# A minibinder for a Streptomycetaceae transcriptional regulator

A tyrosine in a loop near the target's C terminus stands out at this site, with side chains from the binder's first helix and from each of its strands gathered around it. The target is a transcriptional regulator from Streptomycetaceae, possibly one domain of the protein, and the binder is a 72-residue miniprotein. All structures and outcomes here come from computational prediction, and none from an assay.

Target sequence: MAIHLDSEVMKRGIKSPITSKRGLSARMKYLSEKKGGAEAMAAAGITAQPRTVKKWVNGESTPRPDNLAKIDAAYWSLKGRNLAPRLKQLLDNNGAGTEIEIYPVDQSQVPEKYQRDIDVRRINLRNVWEDFVDAWVEDDFRALDEIWDEVLNQLGSDYDSYTYVQHVGFAVPQ

Starting binder: SRFERFAEYYAERFADGRRVRLPNAPPDARAWVVPAENGLVYVLALYEDEDGLPTLETELVPADHDLDDLEF

In silico complex, binder last:
Amino acid sequence: MAIHLDSEVMKRGIKSPITSKRGLSARMKYLSEKKGGAEAMAAAGITAQPRTVKKWVNGESTPRPDNLAKIDAAYWSLKGRNLAPRLKQLLDNNGAGTEIEIYPVDQSQVPEKYQRDIDVRRINLRNVWEDFVDAWVEDDFRALDEIWDEVLNQLGSDYDSYTYVQHVGFAVPQ
Amino acid sequence: SRFERFAEYYAERFADGRRVRLPNAPPDARAWVVPAENGLVYVLALYEDEDGLPTLETELVPADHDLDDLEF
């Protein structure tokens, strides 16, 4: 679930790589203009002085590679945090929830006698999306696991066949 | 990085498994073999795709399956 939400957020953000002039400049502009940008940079481990950060924003100097990684992490963290209210609203869908598709592990390499009768599962999730998005924003992987365990419990007697899956998909409207 | 945070998390989650190298996976991949039923194992591979997105792939194979035969 969390990996799929990362993909949906990346579609809504800056696609140019951090190593390009355009990609760096666009990220610095976002971090400088959006509320919480300074906090996001500090949380990502940027200790540069405000004057140095201003030079990065203005293109007057280029961050070192380790600071590029931190700028990129700060950008995606702030972007995710700013999208979170909208993501909750879209996925909760006024309490109607959002359907997920769970793709089971491929069994083509499993001896026929051990193959299970499992297939793609479609379940509508309600009342989980606020907690899921909050856990995803904070990289709370233990909370994400607890949410996934709750989802698995909705699969009934076959839930242990879906502990490790090929992937999970869901639509996030624009 | 977000990939490294996922890698740290899955290393803890799969601590009961065996860390392995997959010759046909991307060079930065992290992989584990986790026991399953009936002499089977899960092979789990975490890597970044061509767009930089963290991807977790899961294969179910016999425990004696040659890991060199897995493609990613």
């Amino acid at each position: 679930m969390a990996i799929h939400l990362d993909s949906e957020v990346m579609k809504r953000g800056i696609k140019s790589p951090i190593t390009s002039k355009r990609g760096l400049s666009a990220r610095m502009k976002y971090l400088s203009e959006k509320k919480g940008g300074a906090e996001a940079m500090a949380a990502a481990g940027i200790t540069a002085q405000p004057r140095t950060v201003k030079k990065w924003v203005n293109g007057e100097s280029t961050p070192r590679p380790d600071n590029l990684a931190k700028i990129d992490a700060a950008y995606w963290s702030l972007k995710g945090r700013n999208l979170a209210p909208r993501l909750k609203q879209l996925l909760d869908n006024n309490g109607a929830g959002t359907e997920i598709e769970i793709y089971p592990v491929d069994q083509s390499q499993v001896p026929e006698k051990y193959q299970r009768d499992i297939d793609v599962r479609r379940i509508n999730l309600r009342n989980v999306w606020e907690d899921f998005v909050d856990a995803w924003v904070e990289d709370d992987f233990r909370a994400l696991d607890e949410i996934w365990d709750e989802v698995l419990n909705q699969l009934g007697s076959d839930y242990d066949s879906y502990t490790y899956v090929q992937h999970v998909g869901f639509a996030v409207p624009q | 990085s977000r990939f490294e945070r996922f890698a740290e998390y899955y290393a803890e989650r799969f601590a009961d498994g065996r860390r392995v190298r997959l010759p046909n996976a991307p060079p930065d991949a992290r992989a584990w073999v986790v026991p399953a039923e009936n002499g089977l194992v899960y092979v789990l591979a975490l890597y970044e795709d061509e767009d930089g997105l963290p991807t977790l792939e899961t294969e179910l194979v016999p425990a004696d399956h040659d890991l060199d035969d897995l493609e990613f």

That tyrosine is the target's Tyr164. In the starting model, binder helix 1 also runs past the target's Ile3, Phe141 and the acidic Asp6, Asp139 and Asp145, while binder strand 3 follows the target loop carrying Val105, Asp106 and Val110. Edits always refer to the binder, and each variant is built on the incumbent, the best design so far.

## 1. E59F

Introduce E59F and the prediction is an improvement in binding. Glu59, on binder strand 3, sits close to the target's Asp106, one negative charge beside another. Phe59 only grazes the target's Val105, so the benefit probably comes from removing the repulsion more than from new packing. Binder Glu12 loses its salt bridge to the target's Arg142, but the variant becomes the incumbent.

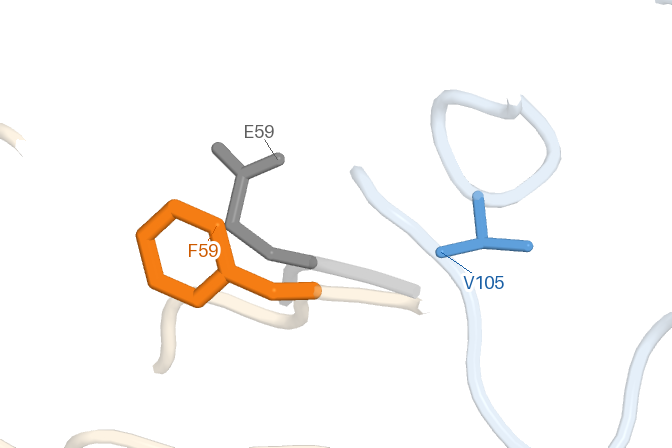
E59F beside the target's Val105, with the old side chain gray, the new one orange and target residues blue. Only one of the repeated predictions is pictured each time, with dashes for its possible hydrogen bonds; only those that persist from model to model count as bonds in the text.

## 2. R2V/L40R/P54R

As a result of R2V/L40R/P54R, much of the predicted affinity is lost. In the incumbent, helix residue Arg2 pairs with the target's Asp6 and Asp139, Leu40 on strand 2 rests against the target's Val110, and Pro54 brushes the target's Ile3 and Asp6. The variant cannot be placed on the target with confidence, so its contacts are unknown. Removing salt bridges or putting a charge at a hydrophobic contact could each contribute. The edits are dropped.

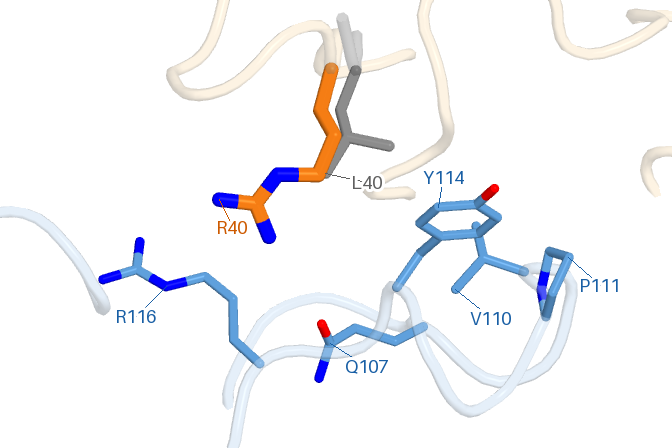
L40R with the target's Val110, Tyr114 and Arg116.

## 3. R2W/N38Y/L60M

Engineered into the incumbent, R2W/N38Y/L60M is predicted to preserve binding. Trp2 gives up the arginine's salt bridges and lies against the target's Ile3 and Asp6. Tyr38 touches the target's Tyr114, as Asn38 does. Met60 keeps the leucine's contacts with the target's Val105 and Val110 and adds a backbone hydrogen bond to its Asp106. The Arg2 salt bridges thus seem replaceable in this combination, but the incumbent stays.

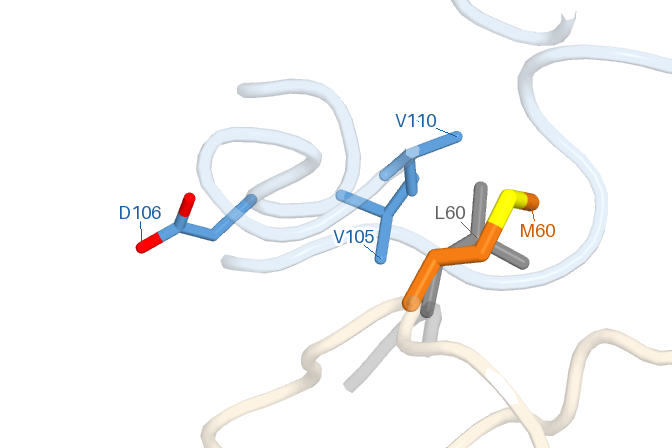
L60M with the target's Val105, Asp106 and Val110.

## 4. E71L

E71L, compared with the incumbent, is predicted to leave affinity about the same. Position 71 lies in the binder's C-terminal loop, where neither glutamate nor leucine makes lasting contact with the target. Exchanging a charge for a hydrophobic group here apparently offers the interface nothing, and the edit is not kept.

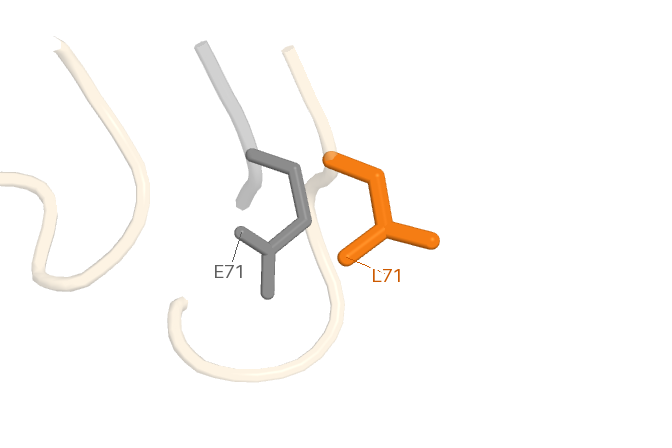
E71L, with no target residue near enough to draw.

## 5. T58A

Predicted affinity after T58A stands level with that of the incumbent. Thr58, on strand 3, leans against the target's Tyr164 and hydrogen-bonds to the backbone of its Val165. Ala58 lacks the hydroxyl and only skims those residues and the target's Val105. The hydrogen bond appears dispensable, perhaps because water is an equally good partner for the hydroxyl. The incumbent is unchanged.

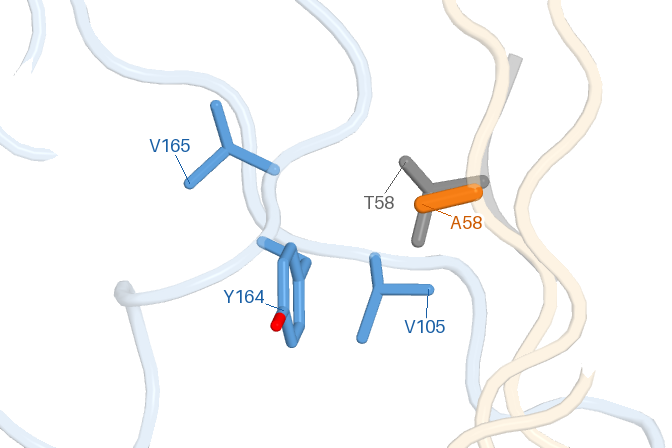
T58A with the target's Val105, Tyr164 and Val165.

## 6. Y9M/Y10F

Introduce Y9M/Y10F and the model shows a decline in binding. Tyr9, on helix 1, lays its ring against the target's Phe141 and hydrogen-bonds to its Asp145. Met9 keeps only the Phe141 contact, while Phe10 loses the faint touch that Tyr10 has on the target's Ile3. Leaving position 9 without a polar partner is a plausible cause, though the edits are not separated. Both are discarded.

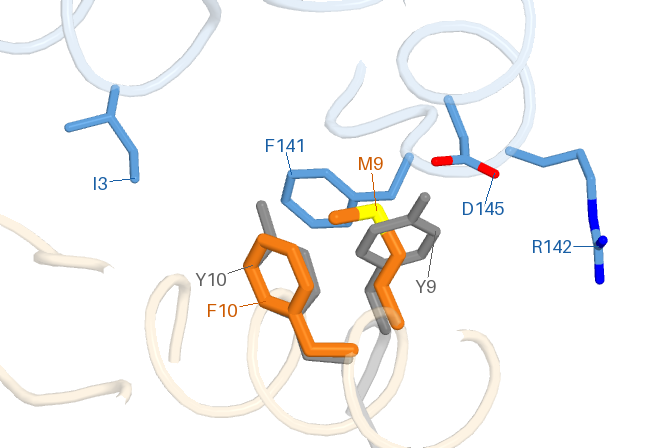
Y9M and Y10F with the target's Ile3, Phe141 and Asp145.

## 7. T58A/E71L

As a result of T58A/E71L, predicted affinity is neither gained nor lost. Ala58 again trades the threonine's hydrogen bond for light contact around the target's Tyr164, and Leu71 remains away from the interface. Edits that are neutral separately are also neutral together here, so the incumbent stays.

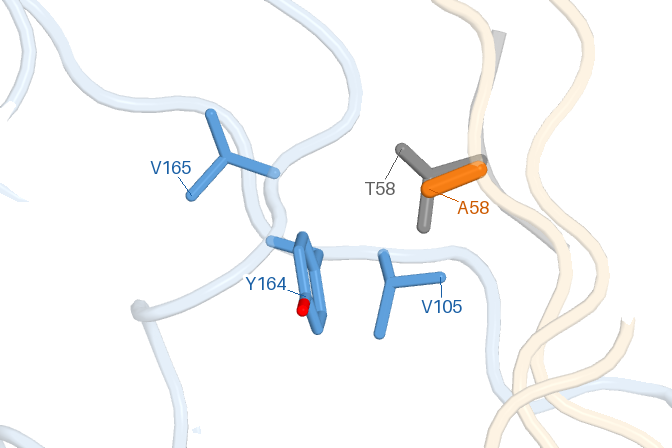
T58A, within the double edit, beside the target's Val105, Tyr164 and Val165.

## 8. R13I/V34I/L44A

Engineered into the incumbent, R13I/V34I/L44A loosens predicted binding. Ile13, on helix 1, cannot replace the arginine's salt bridge to the target's Asp145. On strand 2, Ala44 no longer reaches the target's Tyr164, which Leu44 presses against. Ile34, on strand 1, stays as marginal to that ring as the valine. The lost charge pair and lost hydrophobic cover are both likely costs, and none of the edits is kept.

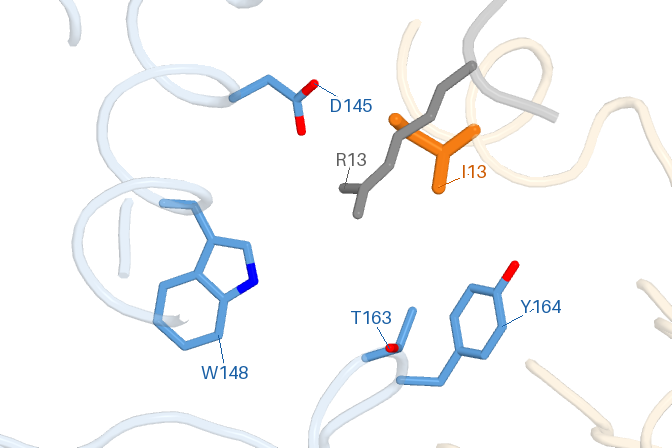
R13I with the target's Asp145 and Tyr164.

## 9. Y9E/L53K

Y9E/L53K, compared with the incumbent, is predicted to preserve affinity. Glu9 gives up the tyrosine's contact with the target's Phe141 and sits near the like charge of its Asp145, but forms a salt bridge with its Arg142. Lys53, on strand 3, keeps the leucine's contacts with the target's Ser7 and Met10 and adds a hydrogen bond to the serine. These new polar interactions may offset the losses. The incumbent holds.

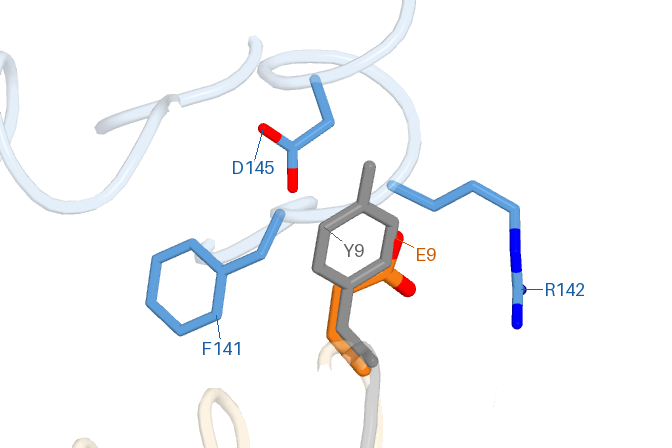
Y9E with the target's Phe141, Arg142 and Asp145.

## 10. R5K/F6R

Predicted affinity after R5K/F6R stands above that of the incumbent. On helix 1, Lys5 does what Arg5 does, pairing with the target's Asp139 and lying along its Phe141. Binder Phe6 touches the target's Ala2 and Ile3, whereas Arg6 forms a salt bridge with the target's Asp6 and rests on its Phe141. Arginine's long stem and charged tip seem well suited to this mixed hydrophobic and acidic surface, although neither edit is tested alone. Both are carried forward.

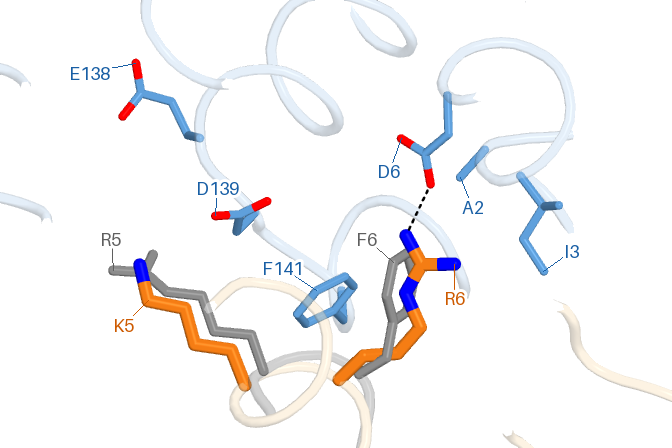
R5K and F6R with the target's Ile3, Asp6, Asp139 and Phe141.

## 11. L56E/E57R/T58A

Introduce L56E/E57R/T58A and what you get is a predicted improvement in binding. Along strand 3, Glu56 makes fuller contact with the target's Ile3 than the leucine does, and Arg57 reaches the target's Gln166 from a previously idle position. Ala58 now nestles against the target's Tyr164 and Val165, and its backbone hydrogen-bonds to the target's Asp106 and Gln166. Binder Tyr42 also gains contacts with the target's Val105 and Arg116.

Because T58A alone is neutral, the gain probably needs at least one neighboring edit or the altered helix, which may let the strand seat more closely. This variant is the new incumbent.

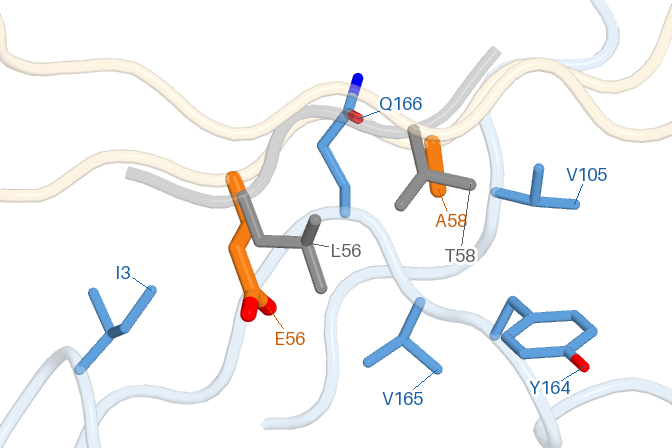
L56E and T58A with the target's Ile3, Tyr164, Val165 and Gln166.

## 12. N38G

As a result of N38G, computed affinity hardly moves. Asn38, in a binder loop, touches the target's Tyr114, and glycine removes that contact. The salt bridge from binder Glu37 to the target's Arg116 also disappears. With tyrosine tolerated in variant 3 and glycine here, position 38 seems to contribute little. The edit is not kept.

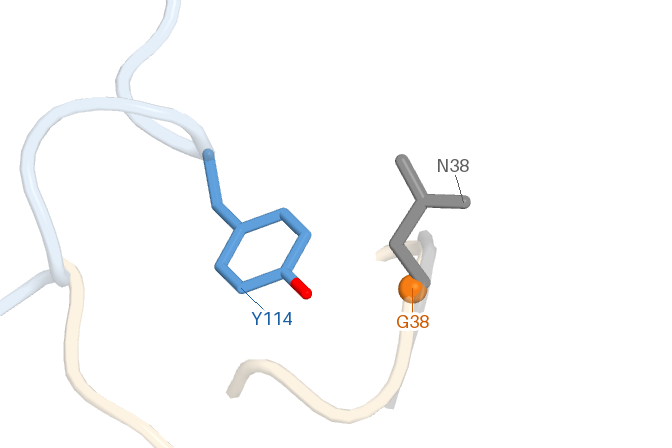
N38G beside the target's Tyr114.

## 13. R2Y/R6H/L46I

Engineered into the incumbent, R2Y/R6H/L46I is predicted to loosen binding. Tyr2 contacts the target's Asp6, Met10 and Trp136 but loses the arginine's salt bridges. His6 offers the target's Asp6 only a hydrogen bond and leaves its Phe141. Ile46, like Leu46, just grazes the target's Ile3. An aromatic at position 2 is tolerated in variant 3, so the likelier cost is losing Arg6, or both arginines at once. The edits are dropped.

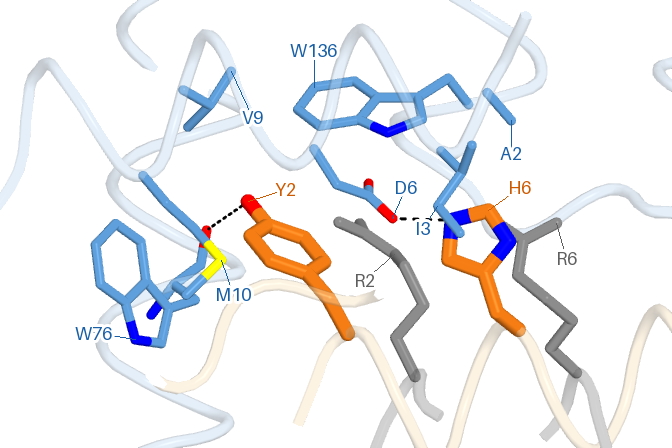
R2Y and R6H with the target's Ile3, Asp6, Met10 and Trp136.

## 14. Y9D/R57L

Y9D/R57L, compared with the incumbent, is predicted to reduce affinity sharply. Asp9 still touches the target's Phe141, but replaces the hydrogen bond to its Asp145 with a like-charge encounter. Unlike the longer Glu9 of variant 9, it makes no compensating salt bridge to the target's Arg142, which may explain the difference. Leu57 keeps contact with the target's Gln166, though its lost charge could also matter. The incumbent stays.

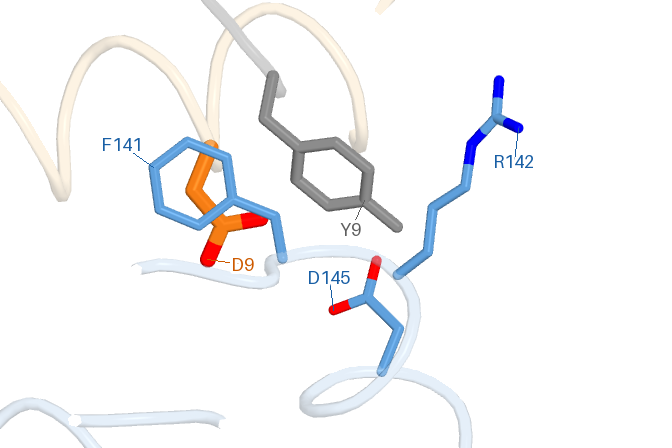
Y9D with the target's Phe141, Arg142 and Asp145.

## 15. R6L/A58S

Predicted affinity after R6L/A58S stands below that of the incumbent. Leu6 retains contact with the target's Phe141 but loses its Ile3 and the salt bridge to its Asp6. Ser58 hydrogen-bonds to the target backbone at Val165 and Gln166 while giving up the alanine's snug fit against the target's Tyr164. The result is consistent with a preference for arginine at position 6, though the serine may share the cost. Neither edit is kept.

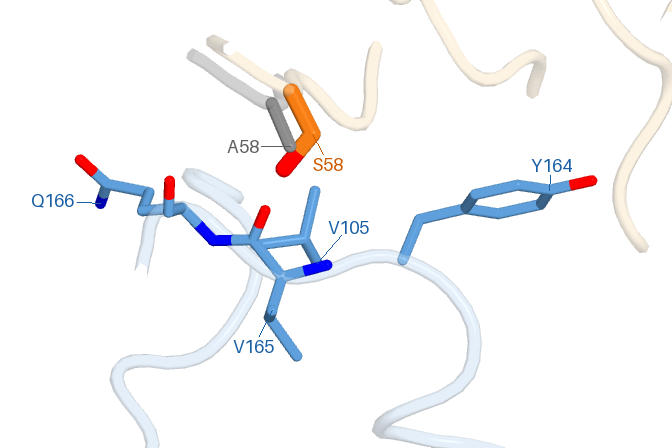
A58S with the target's Tyr164, Val165 and Gln166.

## 16. L53T/V61M

Introduce L53T/V61M and modelled binding improves. At one end of strand 3, Thr53 touches the target's Ser7 and Met10, where Leu53 in the incumbent reaches only the methionine. At the other, Met61 has a lighter hold on the target's Gln109 than the valine. Nearby, binder Pro62 meets the target's Pro111, and binder His65 gains a hydrogen bond to that Gln109. The benefit may therefore be partly indirect. Both edits are carried forward.

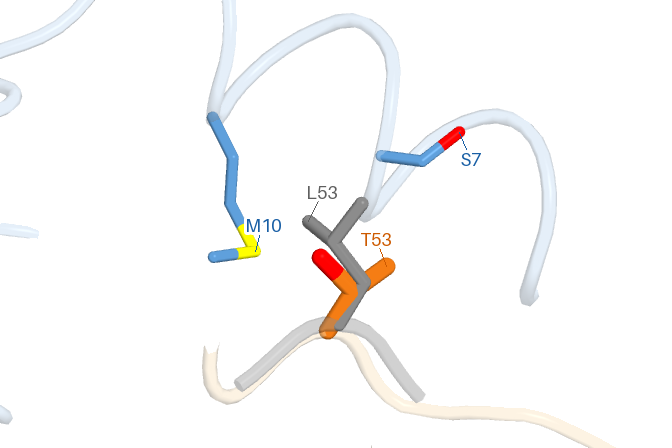
L53T with the target's Ser7 and Met10.

## 17. K5R/H65F

As a result of K5R/H65F, predicted affinity falls steeply. Arg5 restores the starting residue and, like the lysine, engages the target's Asp139 and Phe141. In the binder's C-terminal loop, Phe65 cannot make the histidine's hydrogen bond to the target's Gln109 and loses contact altogether. The neighboring contact between binder Pro62 and the target's Pro111 goes too. These changes point toward position 65, but no variant isolates it. The edits are discarded.

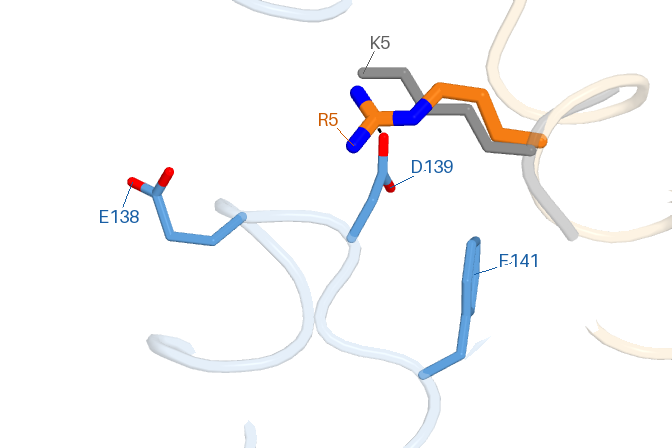
K5R with the target's Glu138, Asp139 and Phe141.

## The best design

Variant 16 is the best overall, carrying R5K/F6R/L53T/L56E/E57R/T58A/E59F/V61M. It is predicted to bind far better than the starting design, with a confidently modelled interface.

Final binder: SRFEKRAEYYAERFADGRRVRLPNAPPDARAWVVPAENGLVYVLALYEDEDGTPTERAFLMPADHDLDDLEF

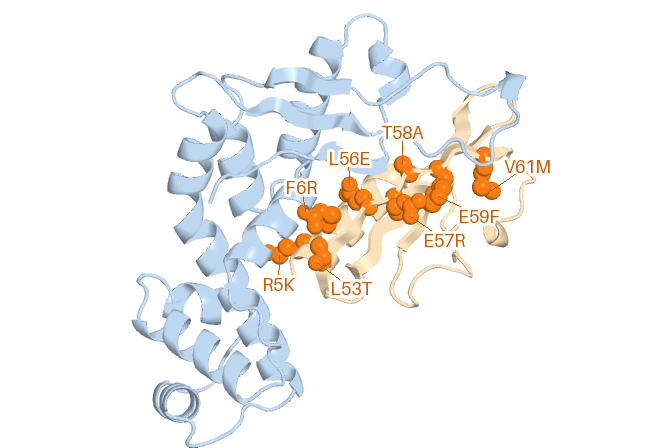
The final complex, with the target pale blue, the binder pale orange and side chains that differ from the start as orange spheres.

## What this target wants

Along binder helix 1, the predictions favor long, positive side chains facing the target's Asp6, Asp139 and Asp145. Arg2, Lys5, Arg6 and Arg13 fill these roles, though Arg2 appears replaceable. Position 9 suits a side chain that finds a polar partner: tyrosine with the target's Asp145 or, in one neutral variant, glutamate with its Arg142.

The binder's sheet supplies hydrophobic cover. Tyr42, Leu44 and the small Ala58, helped by helix residue Phe14, surround the target's Tyr164, while Leu40 and Leu60 meet its Val110. Strand 3 makes backbone hydrogen bonds to the target's Asp106, and the predictions favor an uncharged residue at 59 and arginine at 57, which pairs with that aspartate in the final model. At the edges, they favor polar residues, with Thr53 by the target's Ser7 and His65 by its Gln109. Binder positions 38 and 71 seem to matter little.

The predictions argue against placing an uncompensated acid beside the target's Asp106 or Asp145, stripping positive charge from binder positions 6 and 13, shrinking Leu44, charging position 40, or removing the hydrogen-bonding group at 65. Most of these inferences rest on grouped edits, and E59F is the only predicted gain traced to a single change.